The target is a small cytoplasmic protein from Bacillota, or possibly one domain of it. The site addressed by this antibody Fv was mostly loops, mixing acidic and hydrophobic side chains, next to a helical patch rich in aromatic residues.

Target sequence: MMEYIKAHKYSSNHRNQLLRDKKCGCFYCLKIFSPKEIVDWVEDIGGTGICPYCGTDSIISESSGYQITKEFLIEMKNYWFNKNNNE

Starting Fv: VH: QVQLVESGPEMRKPGESLKISCKTSGYTFTFFWIAWVRQLPGKGLQWMGIIDPEDGDTRYHPSVQGHVTMSTDSSLTTAYLQWSSLKASDTGIYYCARVIFSSSGELKIDSWGQGTLVTVSS VL: DIQLTQSPDSLAVSLGERATINCKSSQSLLESDLEVNLLAWYQHKSGQPPKLLFFWASQRASGVSDRFSGSGSGTDFTLTIDNLQAEDVALYYCQHSDSKPVNFGQGTKLEIK

This is the structural model for those sequences.
């Protein structure tokens, strides 16, 4: 399975990871930023951070074990958002 | 801290207009859609539709298309549901709800208003 | 358009016993990449807003008792309430979250026998 497919499971229920990490990125708007900028959270089991720039539940952080780079975020965007755009 | 507070109970006669409100707080209003869900007497929950406060994109369930209007006011962080001409069959409880369109394609409701009782009778 | 059919429409169960509610979808709700089912369960008590019980068919929401369990896959789903308590009297709904328009099941009324 491609790494950018597997990485999606680290974009939800991740409040604890985000509170500990210094770096995260959004795979919709491609911004890389500090988790401290997150204001909005989904009221779910583990707390899901909402991107403060675009409002999408698409944040991954360094605790995921994946590199938080623009290139990786672009791969995730192309797979997860372009695959769903024609629904 | 997320709250959706709906306007109080309403009593009306058939043919009258009505606008009820859903005041939100504790989150970024334009990042989440607002759904309206109703429960008519003796019936289950019925999805009425959703509105995106960011751009006003509104999607009505066919059962209420053309009968109700959904709108928002971002300066007041408030969503509205309105009728230009109520029917007795509109009697019921109307809930607003905060909606997440997940990146997985899932639609999820994570917060609800307390409900507004609307009574329409002669 | 995805249709959800619940069964039974109503049931009465003695305190301390098990209640079982079924939900059948006209189409599979399985999301293949994530391997989760896009089905939620709600509890609606009189005078209160609906309360989320489960999402992804079996993932318990915050604050939901372990007496409740959700199971099933594809088109067939089950909500089970063990050791039924008086506070469990409510209407119960399944809801798909996969396509538009979004629909609730018709609801199941649970009463104490």
């Amino acid at each position: 399975m491609m790494e950018y497919i597997k990485a999606h499971k680290y974009s939800s229920n991740h409040r604890n990871q985000l509170l500990r990490d210094k770096k995260c990125g959004c795979f919709y708007c491609l911004k890389i930023f500090s988790p401290k900028e997150i204001v909005d959270w989904v009221e779910d089991i583990g707390g899901t951070g909402i991107c403060p720039y675009c409002g999408t539940d698409s944040i991954i952080s360094e605790s995921s074990g994946y590199q938080i780079t623009k290139e990786f975020l672009i791969e995730m965007k192309n797979y997860w958002f372009n695959k769903n755009n024609n629904e | 801290q997320v709250q959706l507070v709906e306007s109080g109970p309403e009593m009306r006669k058939p043919g009258e207009s009505l606008k009820i409100s859903c005041k939100t707080s504790g989150y970024t209003f334009t990042f989440f859609w607002i759904a309206w869900v109703r429960q008519l007497p003796g019936k289950g929950l019925q999805w009425m539709g959703i509105i995106d406060p960011e751009d006003g994109d509104t999607r009505y369930h066919p059962s209420v298309q053309g009968h109700v209007t959904m709108s928002t006011d971002s300066s007041l962080t408030t969503a509205y549901l309105q009728w230009s001409s109520l029917k007795a069959s509109d009697t019921g409880i109307y809930y607003c709800a905060r909606v997440i369109f997940s990146s997985s394609g899932e639609l999820k409701i994570d917060s609800w208003g307390q409900g507004t009782l609307v009574t329409v009778s002669s | 358009d995805i249709q959800l059919t619940q069964s039974p429409d109503s049931l009465a169960v003695s305190l301390g016993e098990r209640a079982t509610i079924n939900c059948k979808s006209s189409q599979s709700l399985l999301e293949s990449d994530l391997e989760v089912n896009l089905l939620a369960w709600y509890q609606h008590k009189s005078g209160q807003p609906p309360k989320l019980l489960f999402f992804w068919a079996s993932q318990r929401a915050s604050g939901v008792s372990d007496r409740f369990s959700g199971s099933g896959s594809g088109t067939d789903f089950t909500l089970t309430i063990d050791n039924l308590q008086a506070e469990d009297v409510a209407l119960y709904y399944c809801q798909h979250s996969d396509s538009k328009p979004v629909n609730f099941g018709q609801g199941t009324k649970l009463e104490i026998k």

All structures and binding effects here were predicted by computation, and none was measured. Numbering is sequential along each chain rather than by an antibody scheme, and antibody residues are marked VH or VL.

In the starting model, VH T28, F31 and F32 of CDR-H1 met target D40 and the loop from I50 to G55. CDR-H3 ran along target W41, V42 and E43 and reached D57 and H8. VL D33 and L34 lay against the helical patch around target Y79 and W80, while VL F55 rested on target I45. Each variant was compared with its parent, the best design up to that point.

The first variant paired VH I100S with VL A61G and was strongly disfavored by the calculation. VH I100 in CDR-H3 had rested against target V42, while VL A61 in CDR-L2 only grazed target I45. The variant could not be placed reliably on the target. A small polar serine is plausibly a poor partner for valine, but the two substitutions were not separated.

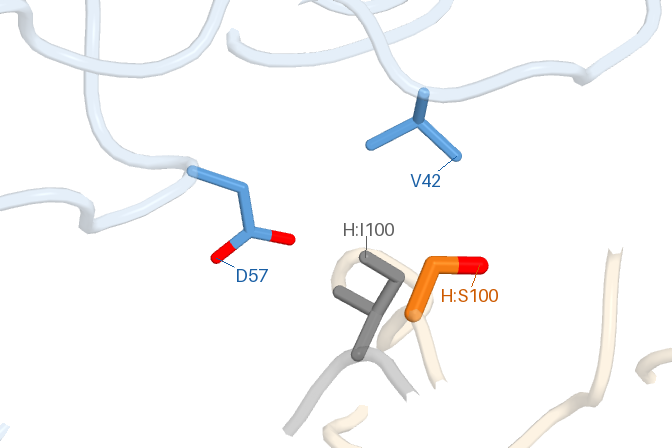
VH I100S near target V42 and D57, overlaid on the parent's pose, with the old side chain gray, the new one orange and target residues blue. Throughout, dashed lines are the polar contacts of just the one model drawn; the text counts only contacts that most of the models share.

VH S104T reduced predicted binding. This CDR-H3 serine had made only marginal contact with target H8, and the threonine variant gave no dependable binding geometry. A branched side chain may have disturbed the loop, though the contacts did not establish a cause.

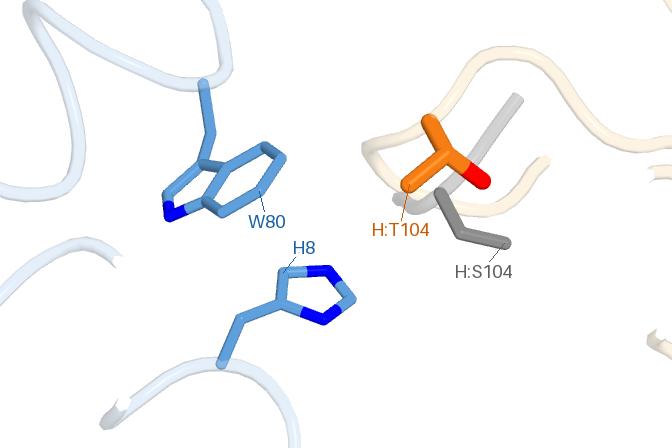
VH S104T beside target H8 and W80.

With VH F31H and VH S102N together, predicted affinity decreased sharply. The phenylalanine had covered target P52, C54 and G55, and the serine had hydrogen-bonded to target D57. No trustworthy complex emerged, so disruption of either contact, or both, could have been responsible.

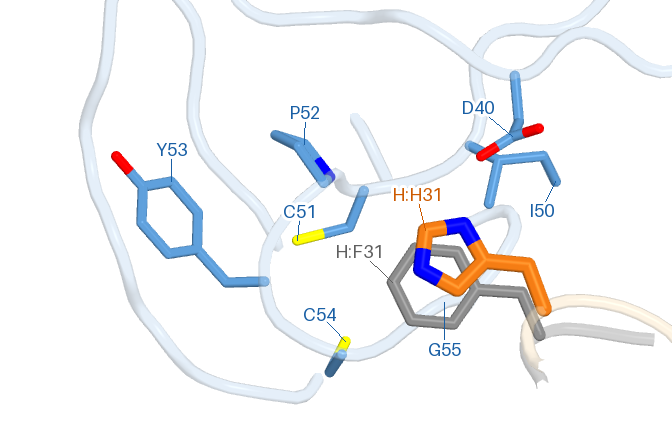
VH F31H overlaid on the parent's pose, with target D40 and I50 through G55.

VH I100V ranked worse than the parent. Valine kept the branched, hydrophobic character of the isoleucine that had touched target V42, but was one carbon smaller. That may have loosened the fit in this background, although the variant's placement was too uncertain to tell.

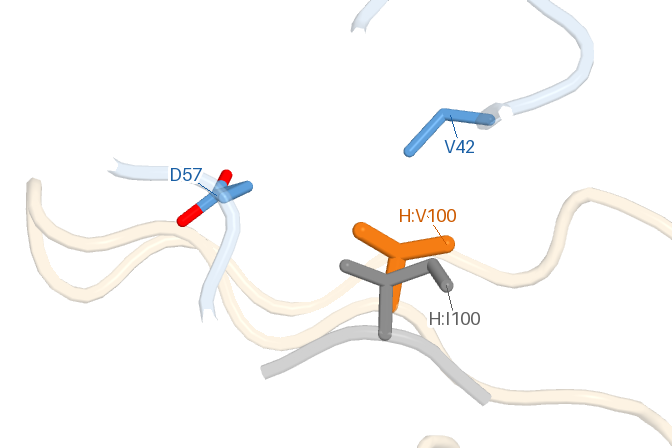
VH I100V with target V42 and D57.

The predicted effect of VH F31N was negative. It replaced the ring lying over target P52, C54 and G55 with a small amide, and the model settled on no clear binding mode. In this parent, the amide apparently did not make up for the ring's packing.

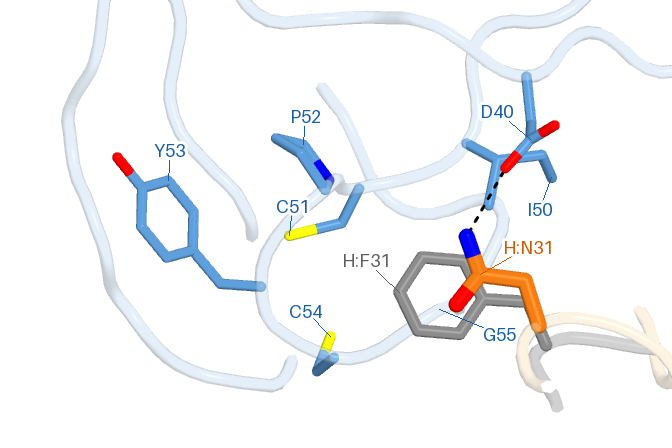
VH F31N facing target D40 and the loop from I50 to G55.

Combining VH S103P with VL S97D greatly reduced predicted binding. VH S103 had hydrogen-bonded to target H8 and D57, engaged D57 through its backbone too, and nestled against target F27 and F81. VL S97 in CDR-L3 had no consistent contact. The new interface could not be assigned, but proline lacks both a hydroxyl and a backbone NH, making it the likelier cause.

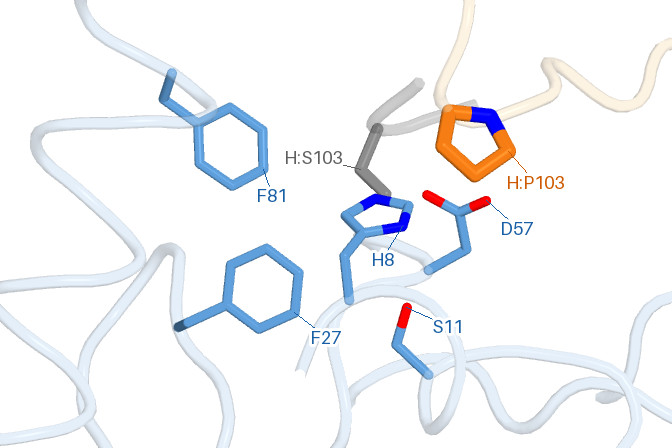
VH S103P overlaid on the parent's pose among target H8, F27, D57 and F81.

VH F32Q plus VH S102N ranked far worse. The VH F32 ring had leaned on target D40 and I50, and VH S102 had bonded to target D57. Glutamine would be expected to cover an isoleucine less well, and asparagine changes the reach of a hydrogen bond. Without a reliable complex, neither could be singled out.

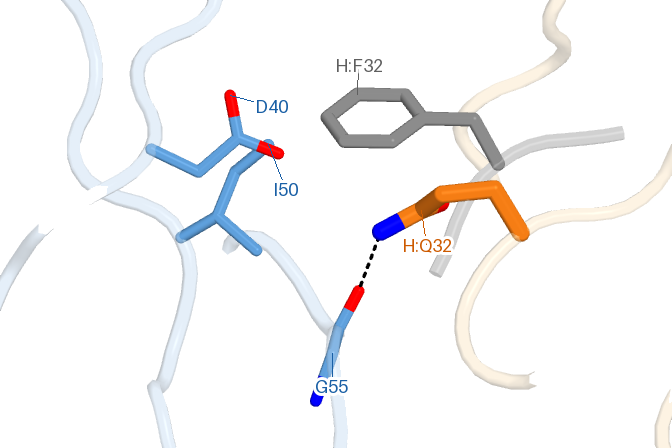
VH F32Q with target D40, I50 and G55.

VL L38Y produced a large increase in predicted affinity and became the new parent. Neither leucine nor tyrosine at this CDR-L1 position touched the target consistently, so direct contacts did not explain the gain. The larger ring may have supported neighboring loops from within the antibody.

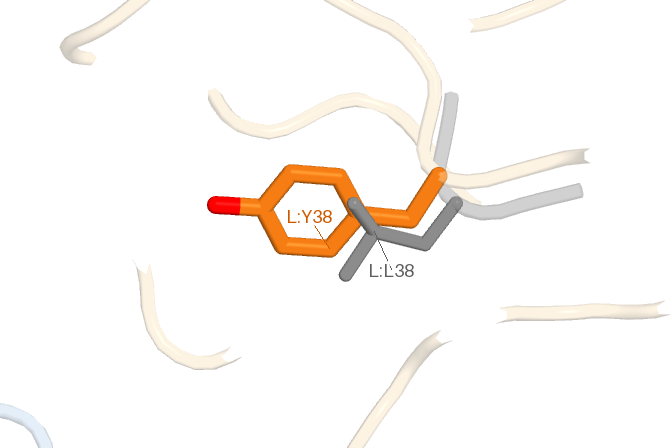
VL L38Y, with no target residue near enough to be drawn.

On that parent, VH G105A with VL L34W had a strongly negative predicted effect. VH G105 had only brushed target N84, whereas VL L34 had fitted against target H8 and W80. The variant had no well-defined position on the target. Tryptophan may have crowded the helical patch, or alanine may have restricted a CDR-H3 turn.

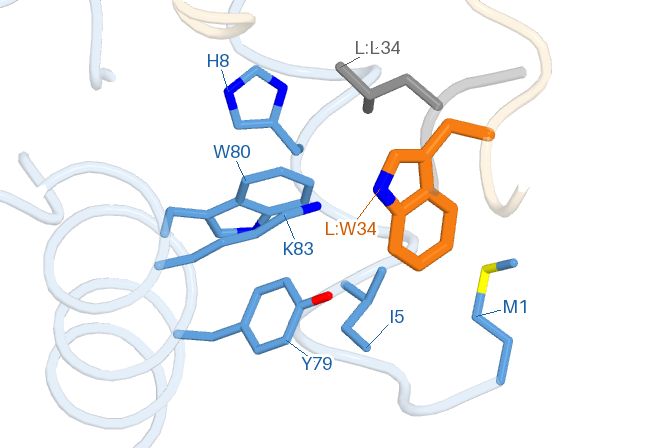
VL L34W overlaid on the parent's pose, near target I5, H8, Y79 and W80.

VH F31Y was disfavored by the calculation. Tyrosine stayed against target C54 and G55, but a hydrogen bond to the backbone of target P52 replaced the packing on that residue. A hydroxyl must shed water to enter an interface, and the new bond perhaps failed to repay that cost.

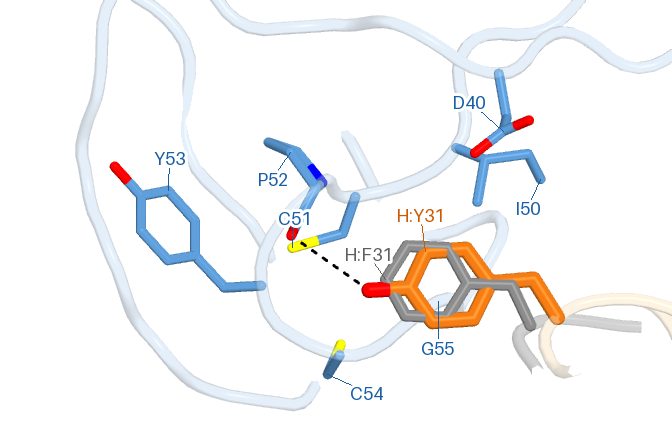
VH F31Y beside the target loop containing P52, C54 and G55.

Predicted affinity decreased with VH D110I. At the base of CDR-H3, the aspartate had touched target V42 and hydrogen-bonded to the backbone of target E43, and isoleucine kept only the V42 contact. VH R98 gained a salt bridge to target D40, while VH T28 lost its hydrogen bonds to that residue and the CDR-H1 rings shifted their contacts. An aspartate here often pairs with the arginine at the start of CDR-H3, so its removal may have freed VH R98 to compete with VH T28.

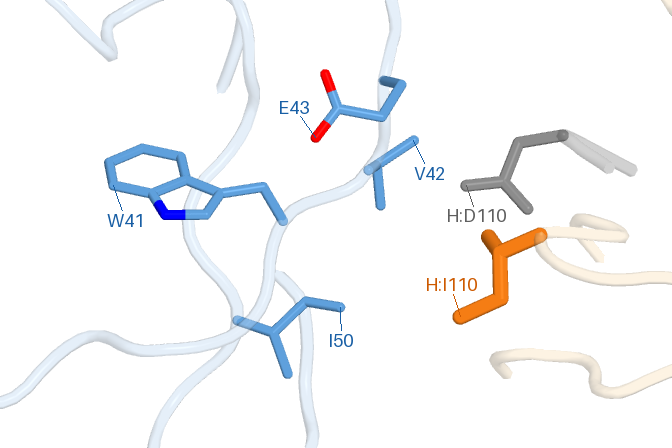
VH D110I with target W41, V42, E43 and I50.

VH E54K together with VH F101K improved predicted binding, and both were carried forward. VH position 54, in CDR-H2, went from no regular contact to a light touch on target C54. VH F101 had only skimmed target D57, whereas the lysine lay against target T56 and formed a main-chain hydrogen bond with the D57 backbone. VH I100 also reached D57, although VH S103 lost its bond to that residue's backbone and VL contacts with target I5 and I45 disappeared. Both substitutions made the antibody more positive, which may have suited this acidic site, but neither was tested alone.

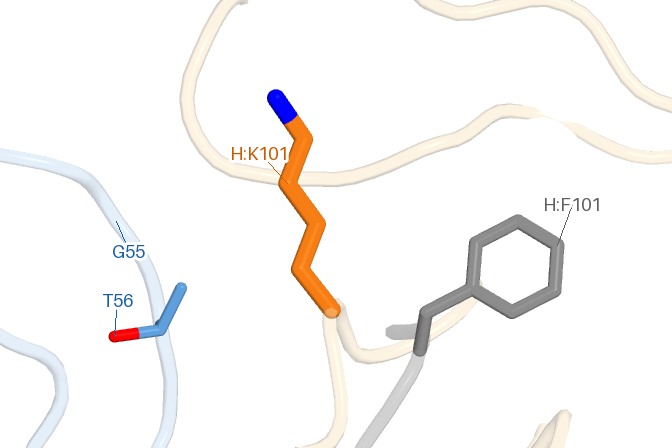
VH F101K next to target G55 and T56.

VH F31N and VH I100V, applied together, increased predicted affinity and entered the parent. The asparagine gave up the ring's contacts with target P52, Y53 and C54, kept G55, and hydrogen-bonded to target D40. Valine retained contact with target V42 and D57. Nearby, VH K101 reached target G55, and VH S103 regained its bond to the D57 backbone and touched target S58. Each substitution had been disfavored alone in the starting design. The smaller side chains may have let the loops settle together, but the reversal could have come from the pairing, the intervening substitutions, or both.

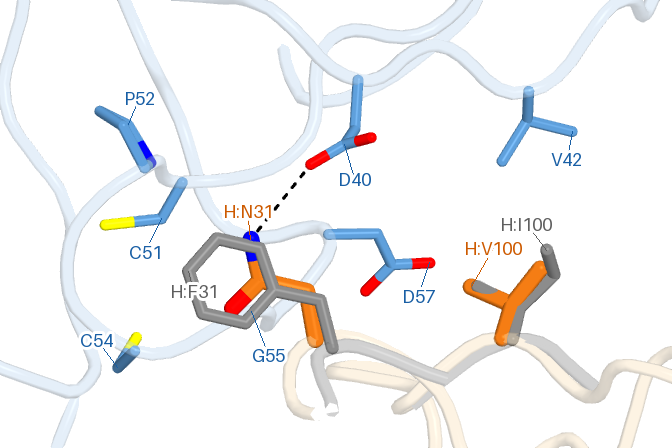
VH F31N and VH I100V with target D40, V42, G55 and D57.

VL F55Y left predicted binding essentially unchanged and was not kept. This framework phenylalanine now sat against target D44, while tyrosine made only glancing contact with target N13 and D44. A salt bridge from VH K108 to D44 also disappeared, suggesting some tolerance in this part of the interface.

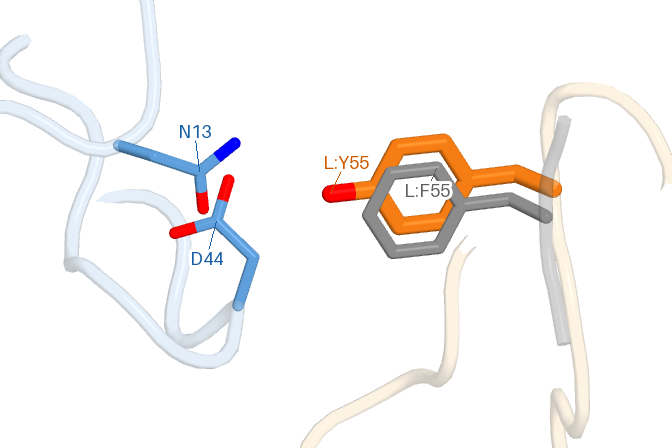
VL F55Y near target N13 and D44.

The variant carrying VH S103W and VL W56E ranked worse. The new tryptophan spread over target H8, F27, D57, S58, W80 and F81 and kept the bond from its own backbone to D57, but the serine's side-chain hydrogen bonds were gone. In CDR-L2, glutamate lost the faint contacts of VL W56 with target S12 and N13. VH S102 and D110 gained hydrogen bonds, while the VH K108 salt bridge and the bond from VL D33 to target Y79 were lost. Broader packing may have been a poor trade for specific polar contacts, though the VL substitution could also have contributed.

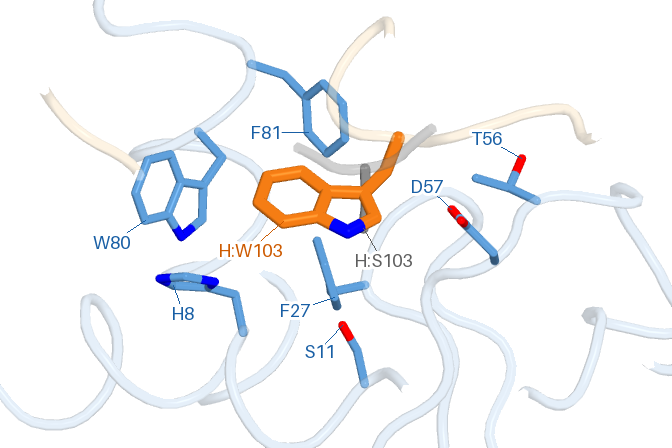
VH S103W among target H8, F27, D57, W80 and F81.

VH D110T sharply reduced predicted binding. The aspartate had rested on target V42, which threonine scarcely reached. As with isoleucine, VH R98 formed a salt bridge to target D40 and VH T28 lost its bonds there, this time along with VH N31. New contacts from VH N31 to target C54 and VH S102 to target D57 did not compensate. The repeated pattern suggested that VH D110 helped organize the interface around D40.

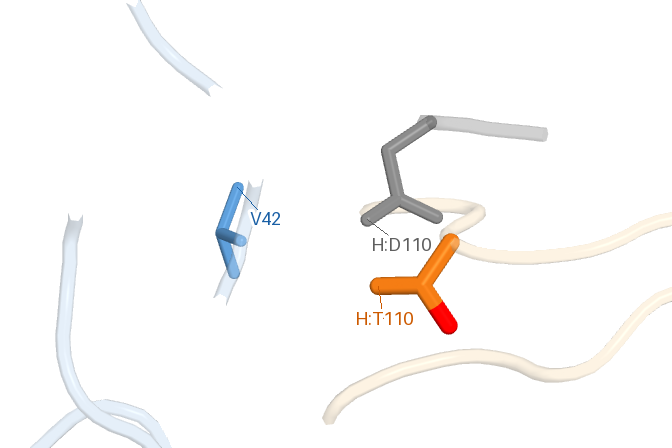
VH D110T beside target V42.

For VH Y27F with VH S103P, the predicted effect was negative. Either ring at VH position 27 of CDR-H1 only grazed target D40. Proline lost the serine's hydrogen bonds and sat against target Y28, T56 and F81, suggesting a shifted pose. VL S62 met target D44 and I45, and VH D110 bonded to the target E43 backbone, while VH K108 lost its salt bridge. The contacts pointed toward proline as the cause without isolating it.

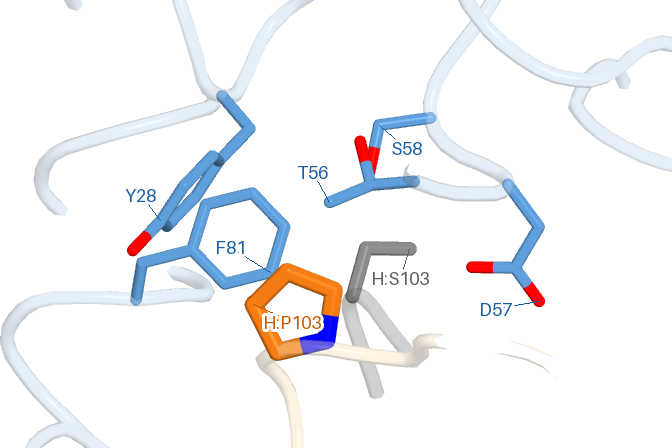
VH S103P with the parent overlaid on the variant's pose, near target Y28, T56, D57 and F81.

VH S103P combined with VH D110T was disfavored by the calculation. Proline lay against target H8, F27 and F81 without hydrogen bonding, and threonine hardly touched target V42. Despite some extra CDR-H1 packing, VH T28 and N31 again lost their bonds to target D40 as VH R98 paired with it. Both sets of lost polar contacts probably mattered.

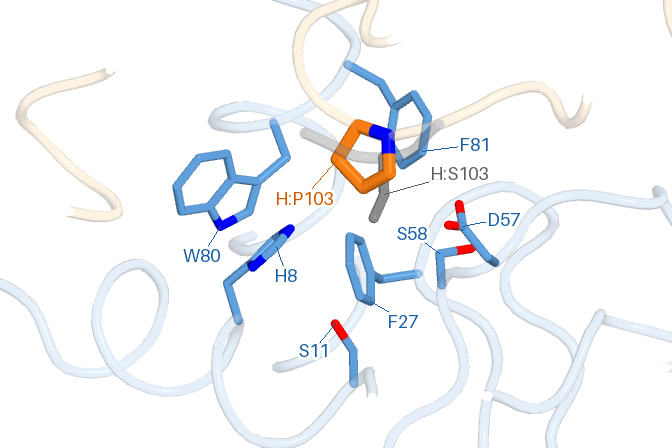
VH S103P surrounded by target H8, F27, D57, S58 and F81.

The best design overall carried VH F31N, E54K, I100V and F101K with VL L38Y. It ranked far better than the start, and its interface was modelled with confidence.

Final Fv: VH: QVQLVESGPEMRKPGESLKISCKTSGYTFTNFWIAWVRQLPGKGLQWMGIIDPKDGDTRYHPSVQGHVTMSTDSSLTTAYLQWSSLKASDTGIYYCARVVKSSSGELKIDSWGQGTLVTVSS VL: DIQLTQSPDSLAVSLGERATINCKSSQSLLESDLEVNYLAWYQHKSGQPPKLLFFWASQRASGVSDRFSGSGSGTDFTLTIDNLQAEDVALYYCQHSDSKPVNFGQGTKLEIK

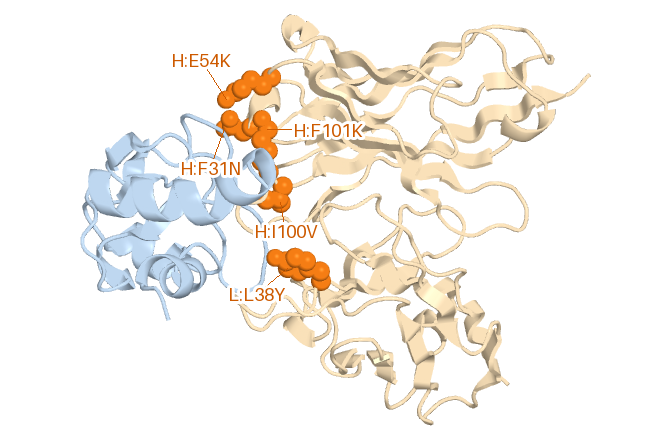
The whole final complex, with the target pale blue, the antibody pale orange and side chains that differ from the start as orange spheres.

Against this target, the predictions favored hydrogen bonding around two target aspartates. D57 was held by the backbone of VH K101 and by a small hydroxyl-bearing residue, VH S103, which also bonded to target H8 and fitted against target F27 and F81. D40 was held by the polar VH T28 and N31, with aromatic VH F32 alongside on target I50 and VH R98 bonded to the target W41 backbone. The preferred design also had a branched hydrophobic residue at VH 100 against target V42, aspartate at VH 110, and VL D33 and L34 on the helical patch. Tyrosine at VL 38 was strongly favored despite having no steady target contact. The lysines at VH 54 and 101 were favored as a pair, and VH N31 and V100 only together in the later background.

The predictions argued against isoleucine or threonine at VH 110, tyrosine at VH 31 and threonine at VH 104. On the weaker evidence of paired substitutions, they also disfavored proline or tryptophan at VH 103, serine at VH 100, asparagine at VH 102, glutamine at VH 32 and tryptophan at VL 34.